# A nanobody against a Bet v I/Major latex protein domain

The target was a Bet v I/Major latex protein domain-containing protein from Acereae.

Target sequence: MGVITASGECAVTVAPARMYKALVVDAHNLVPKLKTQEVKSVDIVEGVAGEAGCVRLTNLADGNPVKYYKHRIDSVDKNKLCKYSLIEGDLLFDKIDKAMYTVQFEASSDGGCIIKNSTEVHVRDGQDLDEAIIKTAQNKETEYYKIVAAHLLANPDLYA

Starting nanobody, numbered sequentially along the chain: QVKLQESGGGLVQPGESLTLSCAVSVRSVIVNILGWYRQAPGKQREMVASITRRGRANYLDSVKGRFTVSRDNTKNTVKLQMNSLKPEDTAIYYCNAKIFVLHTNLEYWGQGTQVTVSS

In silico complex, binder last:
């Protein structure tokens, strides 16, 4: 069994608490709003938004070969860290045991936030998975954080 | 690193044919959607043809009946047969690959290959 990891970070000028609310607590409302061509809806199907045990069901737009994903929040440290897992819906589950994610929110001296994220994929015994697609997927998460930050800058009252 | 390698471009006369080919270097996955886009000078890039892993093809209206897209899922390769070429087909043609994994839509582009149909 192999473990593939990828990590990255980005700096944004939006405070950690606002970014945390956008990316962790209210993601089910914000994601469909910002990814209108990719995501039809996001539903909380178990637990409470932003808390450990929360399961989110992301329904993908028509025409996508994948119809949905489910994620579970595994643990949180409010405004600082969220650990979550992809638990269902991905085409790779015949090749992987799990995919786990960590996102960290650190205050920067200019009042903004340094967001550090990591991806950890556990590959099933006897399977192979190209590390390049893990890294590309991780990079796309980081680009989404920048899109969220731009939205919050354009909407200063949101999550204030 | 995922790489797309195009080949088959060139200079042709109106009415002639070309075959473009693209190989996607990725192991362990079948690319969900393979396609061809083109960009003429001063214009926006437009989708020309796409094909799903199950073989469903879609075409730009202006190339329907003249162009045929096909793929080999074992090799993650895509081909574009371009018949009855016209000067308006002159453009840089780009291979495109979409992979839907890890809750993410991954998209990769080739460097492009020039197709020129003399006027």
């Amino acid at each position: 069994m192999g473990v593939i990891t990828a990590s990255g970070e980005c700096a944004v000028t939006v405070a950690p608490a606002r970014m945390y609310k956008a990316l962790v607590v209210d993601a089910h409302n914000l994601v469909p709003k910002l990814k209108t061509q990719e995501v039809k809806s996001v539903d909380i199907v178990e637990g409470v938004a932003g808390e450990a045990g929360c399961v989110r069901l992301t329904n993908l737009a028509d025409g996508n070969p994948v119809k949905y994903y489910k994620h579970r929040i595994d643990s949180v440290d409010k405004n600082k860290l969220c650990k979550y897992s992809l638990i269902e819906g991905d085409l790779l589950f015949d090749k992987i045991d799990k995919a786990m994610y960590t996102v960290q929110f650190e205050a920067s001296s200019d009042g903004g936030c340094i967001i550090k994220n990591s991806t950890e994929v556990h590959v099933r015994d006897g399977q192979d998975l190209d590390e390049a697609i893990i890294k590309t997927a991780q990079n796309k998460e980081t680009e989404y954080y920048k899109i969220v930050a731009a939205h919050l800058l354009a909407n200063p009252d949101l999550y204030a | 690193q995922v790489k797309l390698q195009e080949s088959g471009g060139g200079l042709v006369q109106p009415g002639e044919s070309l075959t473009l080919s693209c190989a996607v270097s990725v192991r362990s996955v079948i690319v969900n959607i393979l396609g061809w886009y083109r960009q003429a000078p001063g214009k926006q890039r437009e989708m020309v043809a796409s094909i799903t892993r199950r073989g469903r093809a879609n075409y730009l209206d202006s190339v329907k009946g003249r162009f045929t897209v096909s793929r080999d899922n074992t090799k993650n390769t895509v081909k574009l047969q371009m018949n009855s070429l016209k000067p308006e087909d002159t453009a840089i043609y780009y291979c495109n690959a979409k992979i839907f994994v890890l809750h993410t839509n991954l998209e990769y582009w080739g460097q492009g290959t020039q197709v020129t149909v003399s006027s």

Every structure and binding effect here came from computation, not from measurement.

## The CDR1 edge and the middle of CDR3

The first step made the binder replacements Arg27→Lys/Ser28→Arg/Ile99→Phe, and it scored below the starting design, which remained the incumbent. In CDR1, Arg27 had formed a salt bridge with target Asp128, while Ser28 had hydrogen-bonded to target Lys95 and Asp128. In CDR3, Ile99 had only grazed target Ile133. The variant could not be placed reliably on the target, so no single replacement could be blamed.

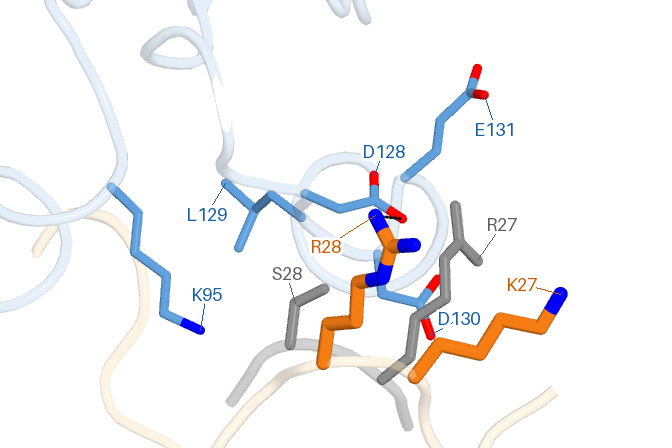
Ser28→Arg and Arg27→Lys near target Lys95, Asp128 and Asp130, with old side chains gray, new ones orange and target residues blue. Dashes in these pictures mark polar contacts in a single prediction; a bond that most other predictions lack is treated as absent in the text.

Leu102→Met, in CDR3, was predicted to be harmful. The leucine had rested against target Leu92, Val121 and Ile134, with a backbone hydrogen bond to target Asp90. Methionine left the binding geometry uncertain. Perhaps this hydrophobic patch suited leucine's particular shape, and being nonpolar was not enough.

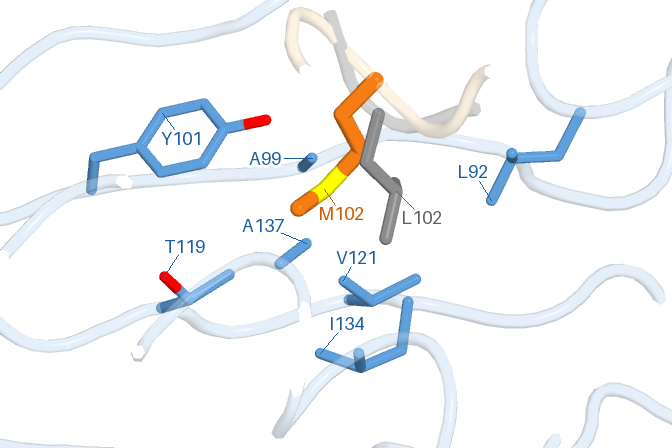
Leu102→Met among target Leu92, Ala99, Val121 and Ile134.

Next came Ser28→Ala/Arg53→Lys/Val101→Asn, a combination expected to hurt. It removed the hydroxyl from Ser28, altered a CDR2 residue that had brushed target Leu91, and put a polar amide where valine had met target Leu92. Losing the hydroxyl or the nonpolar contact was a plausible cost, but no dependable model of the complex emerged to show which mattered.

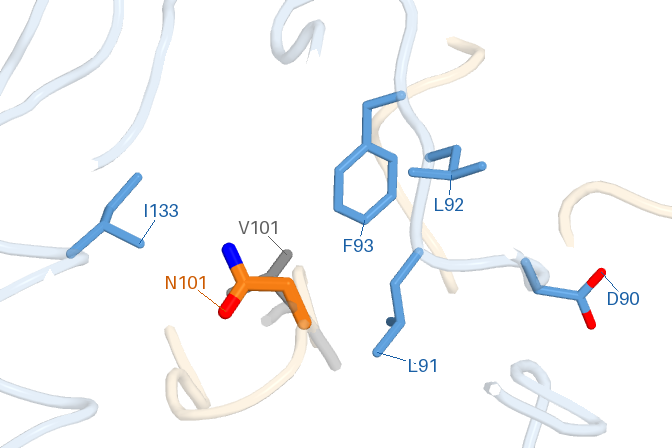
Val101→Asn beside target Leu91, Leu92 and Ile133.

## Around target Pro65 and Leu92

Asn32→Asp/Phe100→Gln scored above the incumbent and took its place. In CDR1, Asp32 settled against target Pro65, which the asparagine had scarcely reached. In CDR3, Gln100 kept the phenylalanine's contacts with target Pro65 and Val66, though not Asn64, so an aromatic ring seemed unnecessary there.

Elsewhere, binder Ser28, Ile99 and Val101 gained packing against target Leu129, Ile133 and Ala137, respectively, while binder His103 lost a backbone hydrogen bond to target Asp90. This suggested a broader adjustment of the fit, for which neither replacement could be credited alone.

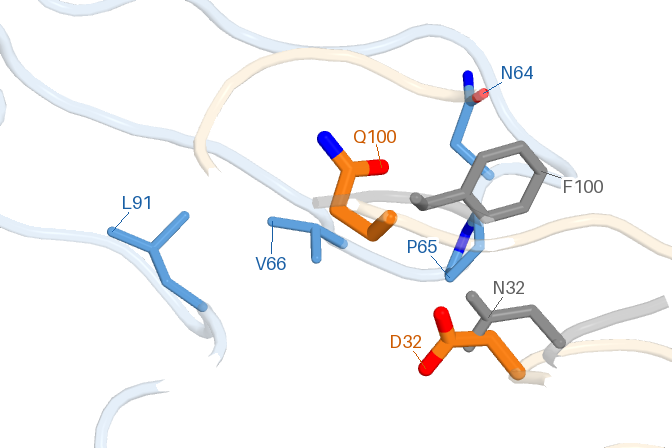
Phe100→Gln and Asn32→Asp near target Asn64, Pro65, Val66 and Leu91.

The CDR1 replacement Ile30→Pro was expected to help greatly, and it was carried forward. Isoleucine had made no lasting target contact, and proline only skimmed target Leu92, too little to explain the gain. However, binder Val29 now lay against target Ile133, and binder Asn105 against target Pro65. Because its ring restricts the backbone, proline may have held CDR1 in a shape that presented its neighbors well.

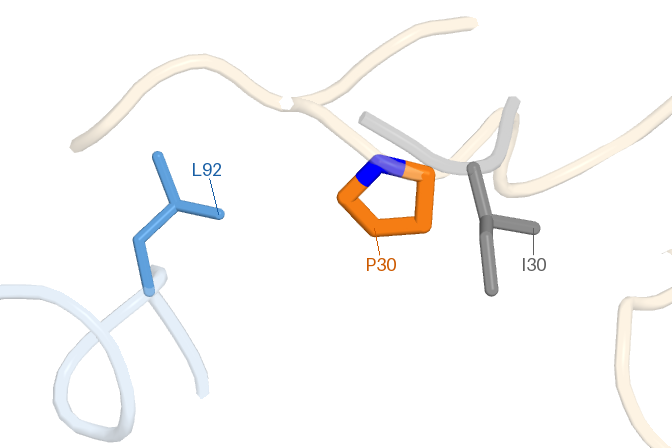
Ile30→Pro beside target Leu92.

## The target's acidic loop

With Ser28→Tyr, the design scored below the incumbent. Serine had made a backbone hydrogen bond to target Lys95 and another bond to the backbone of target Asp130. Tyrosine lay along target Asp128, Leu129 and Asp130 but made neither bond, and neighboring binder Arg27 lost its salt bridges to both aspartates. The ring probably disturbed a closely fitted polar arrangement.

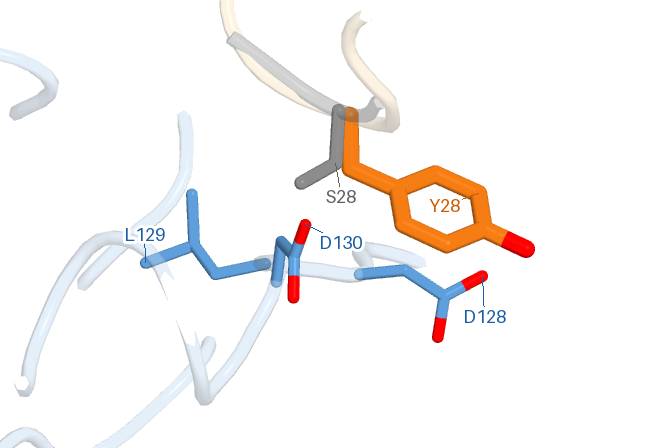
Ser28→Tyr alongside target Asp128, Leu129 and Asp130.

## CDR2 and the residues facing target Pro65

Arg54→Gly/Arg56→Ser/Asn105→Leu was predicted to be helpful, making this variant the incumbent. The two CDR2 positions had no persistent target contact before or after. In CDR3, Leu105 preserved the asparagine's packing against target Pro65 and its backbone hydrogen bond to target Lys140, and binder Val29 gained contact with target Leu92. Leucine may have suited the nonpolar proline ring, or the reduced positive charge in CDR2 may have mattered. The step did not separate these ideas.

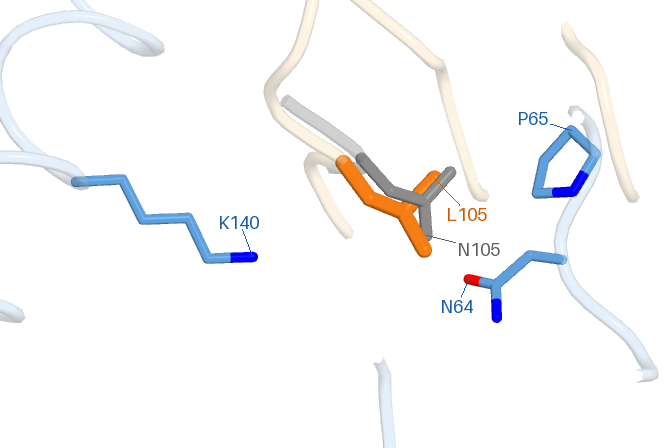
Asn105→Leu near target Asn64, Pro65 and Lys140.

The following step, Val29→Ala/Asp32→Ile/Gln100→His, was expected to hurt. Ile32 added a contact with target Val66, and His100 added one with target Tyr69. But where Val29 had nestled against target Leu92 and Ile133, the shorter alanine merely grazed Ile133. Binder Ser28 also exchanged its hydrogen bonds to target Lys95 and Asp130 for one to the Asp128 backbone. These losses may have outweighed the added packing.

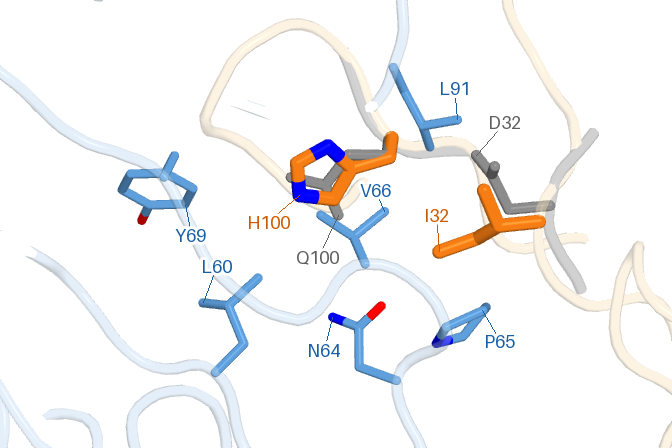
Gln100→His and Asp32→Ile near target Pro65, Val66, Tyr69 and Leu91.

## CDR3 along the target's strands and helix, with CDR1 alongside

Ile33→Leu/Val101→Ile/His103→Asn scored far below the incumbent. His103 had sat against Tyr69, His71 and Tyr101 on the target's strands, hydrogen-bonding to His71. Asparagine made a backbone bond to target Tyr69 but lost the His71 bond and the Tyr101 contact. Binder Leu33 only brushed target Pro65, where isoleucine had packed, although binder Ile101 added target Leu92. Removing a ring from an aromatic cluster was a likely cost, but it was never tested alone.

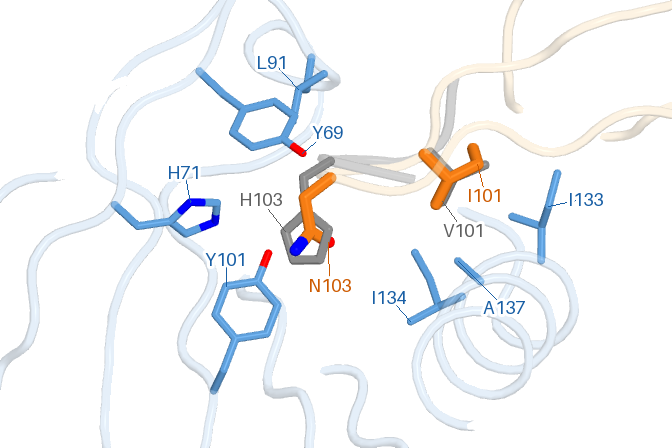
His103→Asn and Val101→Ile among target Tyr69, His71, Tyr101, Ile133 and Ala137.

Ser28→Thr/Ile33→Leu/Leu106→Thr was predicted to be very harmful. Thr28 retained the serine's contacts, yet binder Arg27 lost its salt bridges, as it had beside tyrosine. Leu33 no longer held target Pro65, and the smaller, more polar Thr106 kept Thr136 and Ala137 on the target's helix but lost Ile133. The damage may therefore have come from several places.

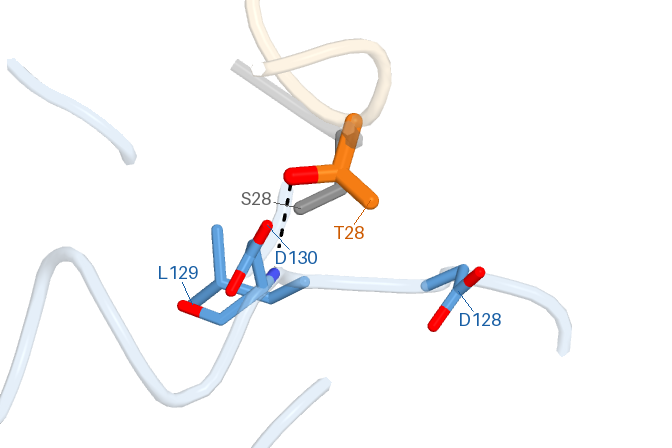
Ser28→Thr beside target Asp128, Leu129 and Asp130.

A pair of isomer replacements, Leu102→Ile/Leu105→Ile, scored below the incumbent. Position 105 kept its contacts. Position 102 stayed on target Ala99 but traded target Leu86 for Leu92 and Val121, and adjacent binder His103 lost its hydrogen bond to target His71. Together with the methionine result, this suggested that leucine's shape mattered at 102, although a cost at 105 could not be excluded.

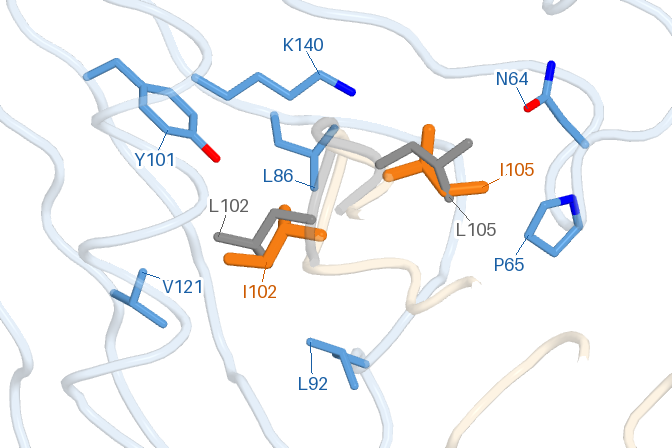
Leu102→Ile and Leu105→Ile with target Pro65, Leu86, Leu92, Val121 and Lys140.

## The rim of the interface

In CDR1, Arg27→Gln/Pro30→Ile was expected to hurt. Neutral glutamine could not reproduce arginine's salt bridges to target Asp128 and Asp130, and it made only glancing contact with the latter. Binder Ser28 lost its contacts with target Leu129 and Asp130, and binder Val29 left target Leu92. Since the step also undid the favorable proline, the price of removing the charge remained unknown.

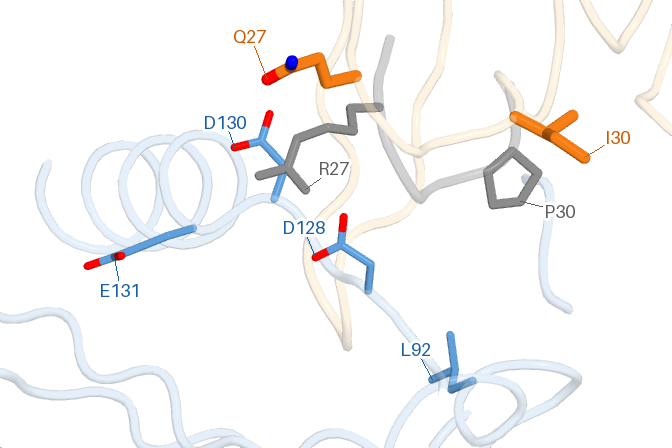
Arg27→Gln and Pro30→Ile near target Leu92, Asp128 and Asp130.

Tyr108→Ile, at the end of CDR3, was predicted to be harmful. Tyrosine had lightly touched target Ile133 and Thr136, whereas isoleucine made no sustained contact. Binder Leu102 also shifted from target Ala99 to Leu92. These small changes did not clearly explain the result.

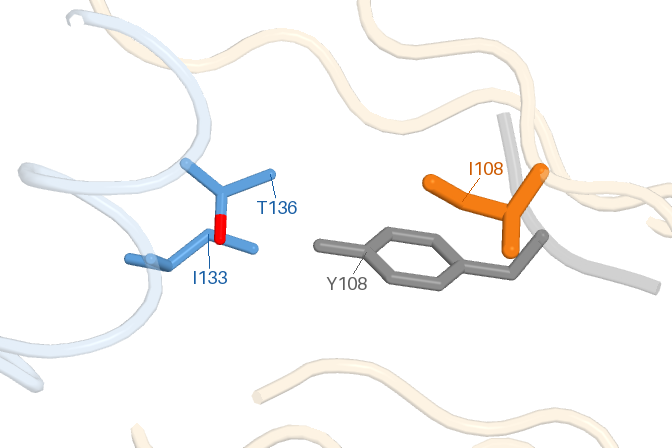
Tyr108→Ile near target Ile133 and Thr136.

The design carrying Asp32→Trp scored below the incumbent. Aspartate had touched just target Pro65, while tryptophan also spread over target Glu38, Ala61, Gly63 and Asn64 and hydrogen-bonded to the Gly63 backbone. Meanwhile, binder Gln100 lost target Leu91, and binder Leu105 lost target Pro65. The large ring apparently gained its contacts at the expense of CDR3's fit.

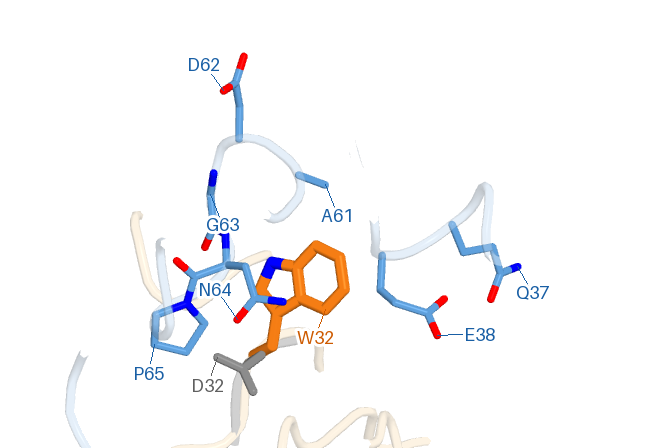
Asp32→Trp near target Glu38, Gly63, Asn64 and Pro65, with the old binder laid onto the new pose.

## The helix face around target Ile133

Val101→Tyr, in CDR3, was expected to hurt badly. Valine had fitted against target Ile133 and Ala137, and tyrosine additionally reached target Leu129 and Ile134. But CDR1 rearranged: despite new contacts from binder Val26 and the Arg27 backbone, Arg27 lost its salt bridge to target Asp130, and binder Ser28 lost its hold on target Leu129 and Asp130. The bulky ring may have crowded CDR1 out of its preferred position.

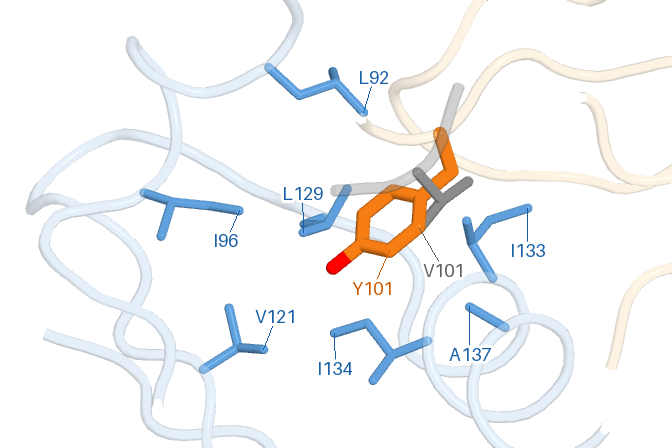
Val101→Tyr among target Leu129, Ile133, Ile134 and Ala137.

## The whole interface

The best design carried Ile30→Pro/Asn32→Asp/Arg54→Gly/Arg56→Ser/Phe100→Gln/Asn105→Leu. It scored far above the starting nanobody, and its interface was predicted with confidence.

Final sequence: QVKLQESGGGLVQPGESLTLSCAVSVRSVPVDILGWYRQAPGKQREMVASITRGGSANYLDSVKGRFTVSRDNTKNTVKLQMNSLKPEDTAIYYCNAKIQVLHTLLEYWGQGTQVTVSS

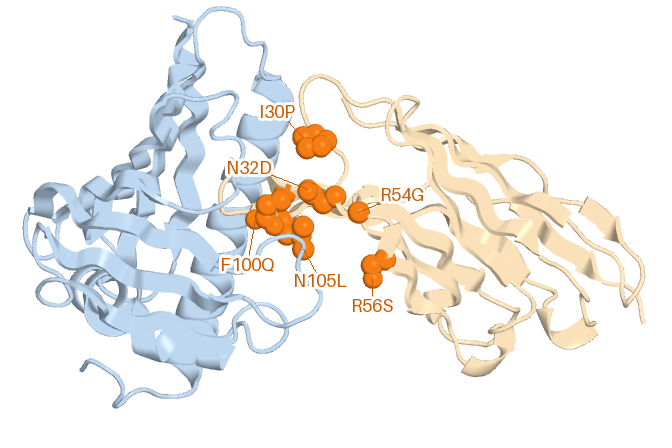
The whole final complex, with the target pale blue, the binder pale orange and side chains that differ from the start as orange spheres.

So what did this target want from a binder? In CDR1, the predictions favored a positive Arg27 and a small, hydrogen-bonding Ser28 against the target's acidic loop, with nonpolar Val29 and Ile33 providing packing. They also favored Pro30, the only replacement whose benefit was isolated.

In CDR3, they favored compact Val101 and hydrophobic Leu106 on the target's helix, Leu102 against its strands, and the hydrogen-bonding ring of His103 among its aromatic residues, with Tyr108 retained nearby. Binder Asp32, Gln100 and Leu105 suited the loop around target Pro65, though each arrived with other replacements.

The predictions disfavored trimming the nonpolar contacts, at least in the combinations tried, and placing large aromatic rings at binder positions 28, 32 or 101. Each of those rings touched more of the target, but each disrupted contacts that other binder residues had already made.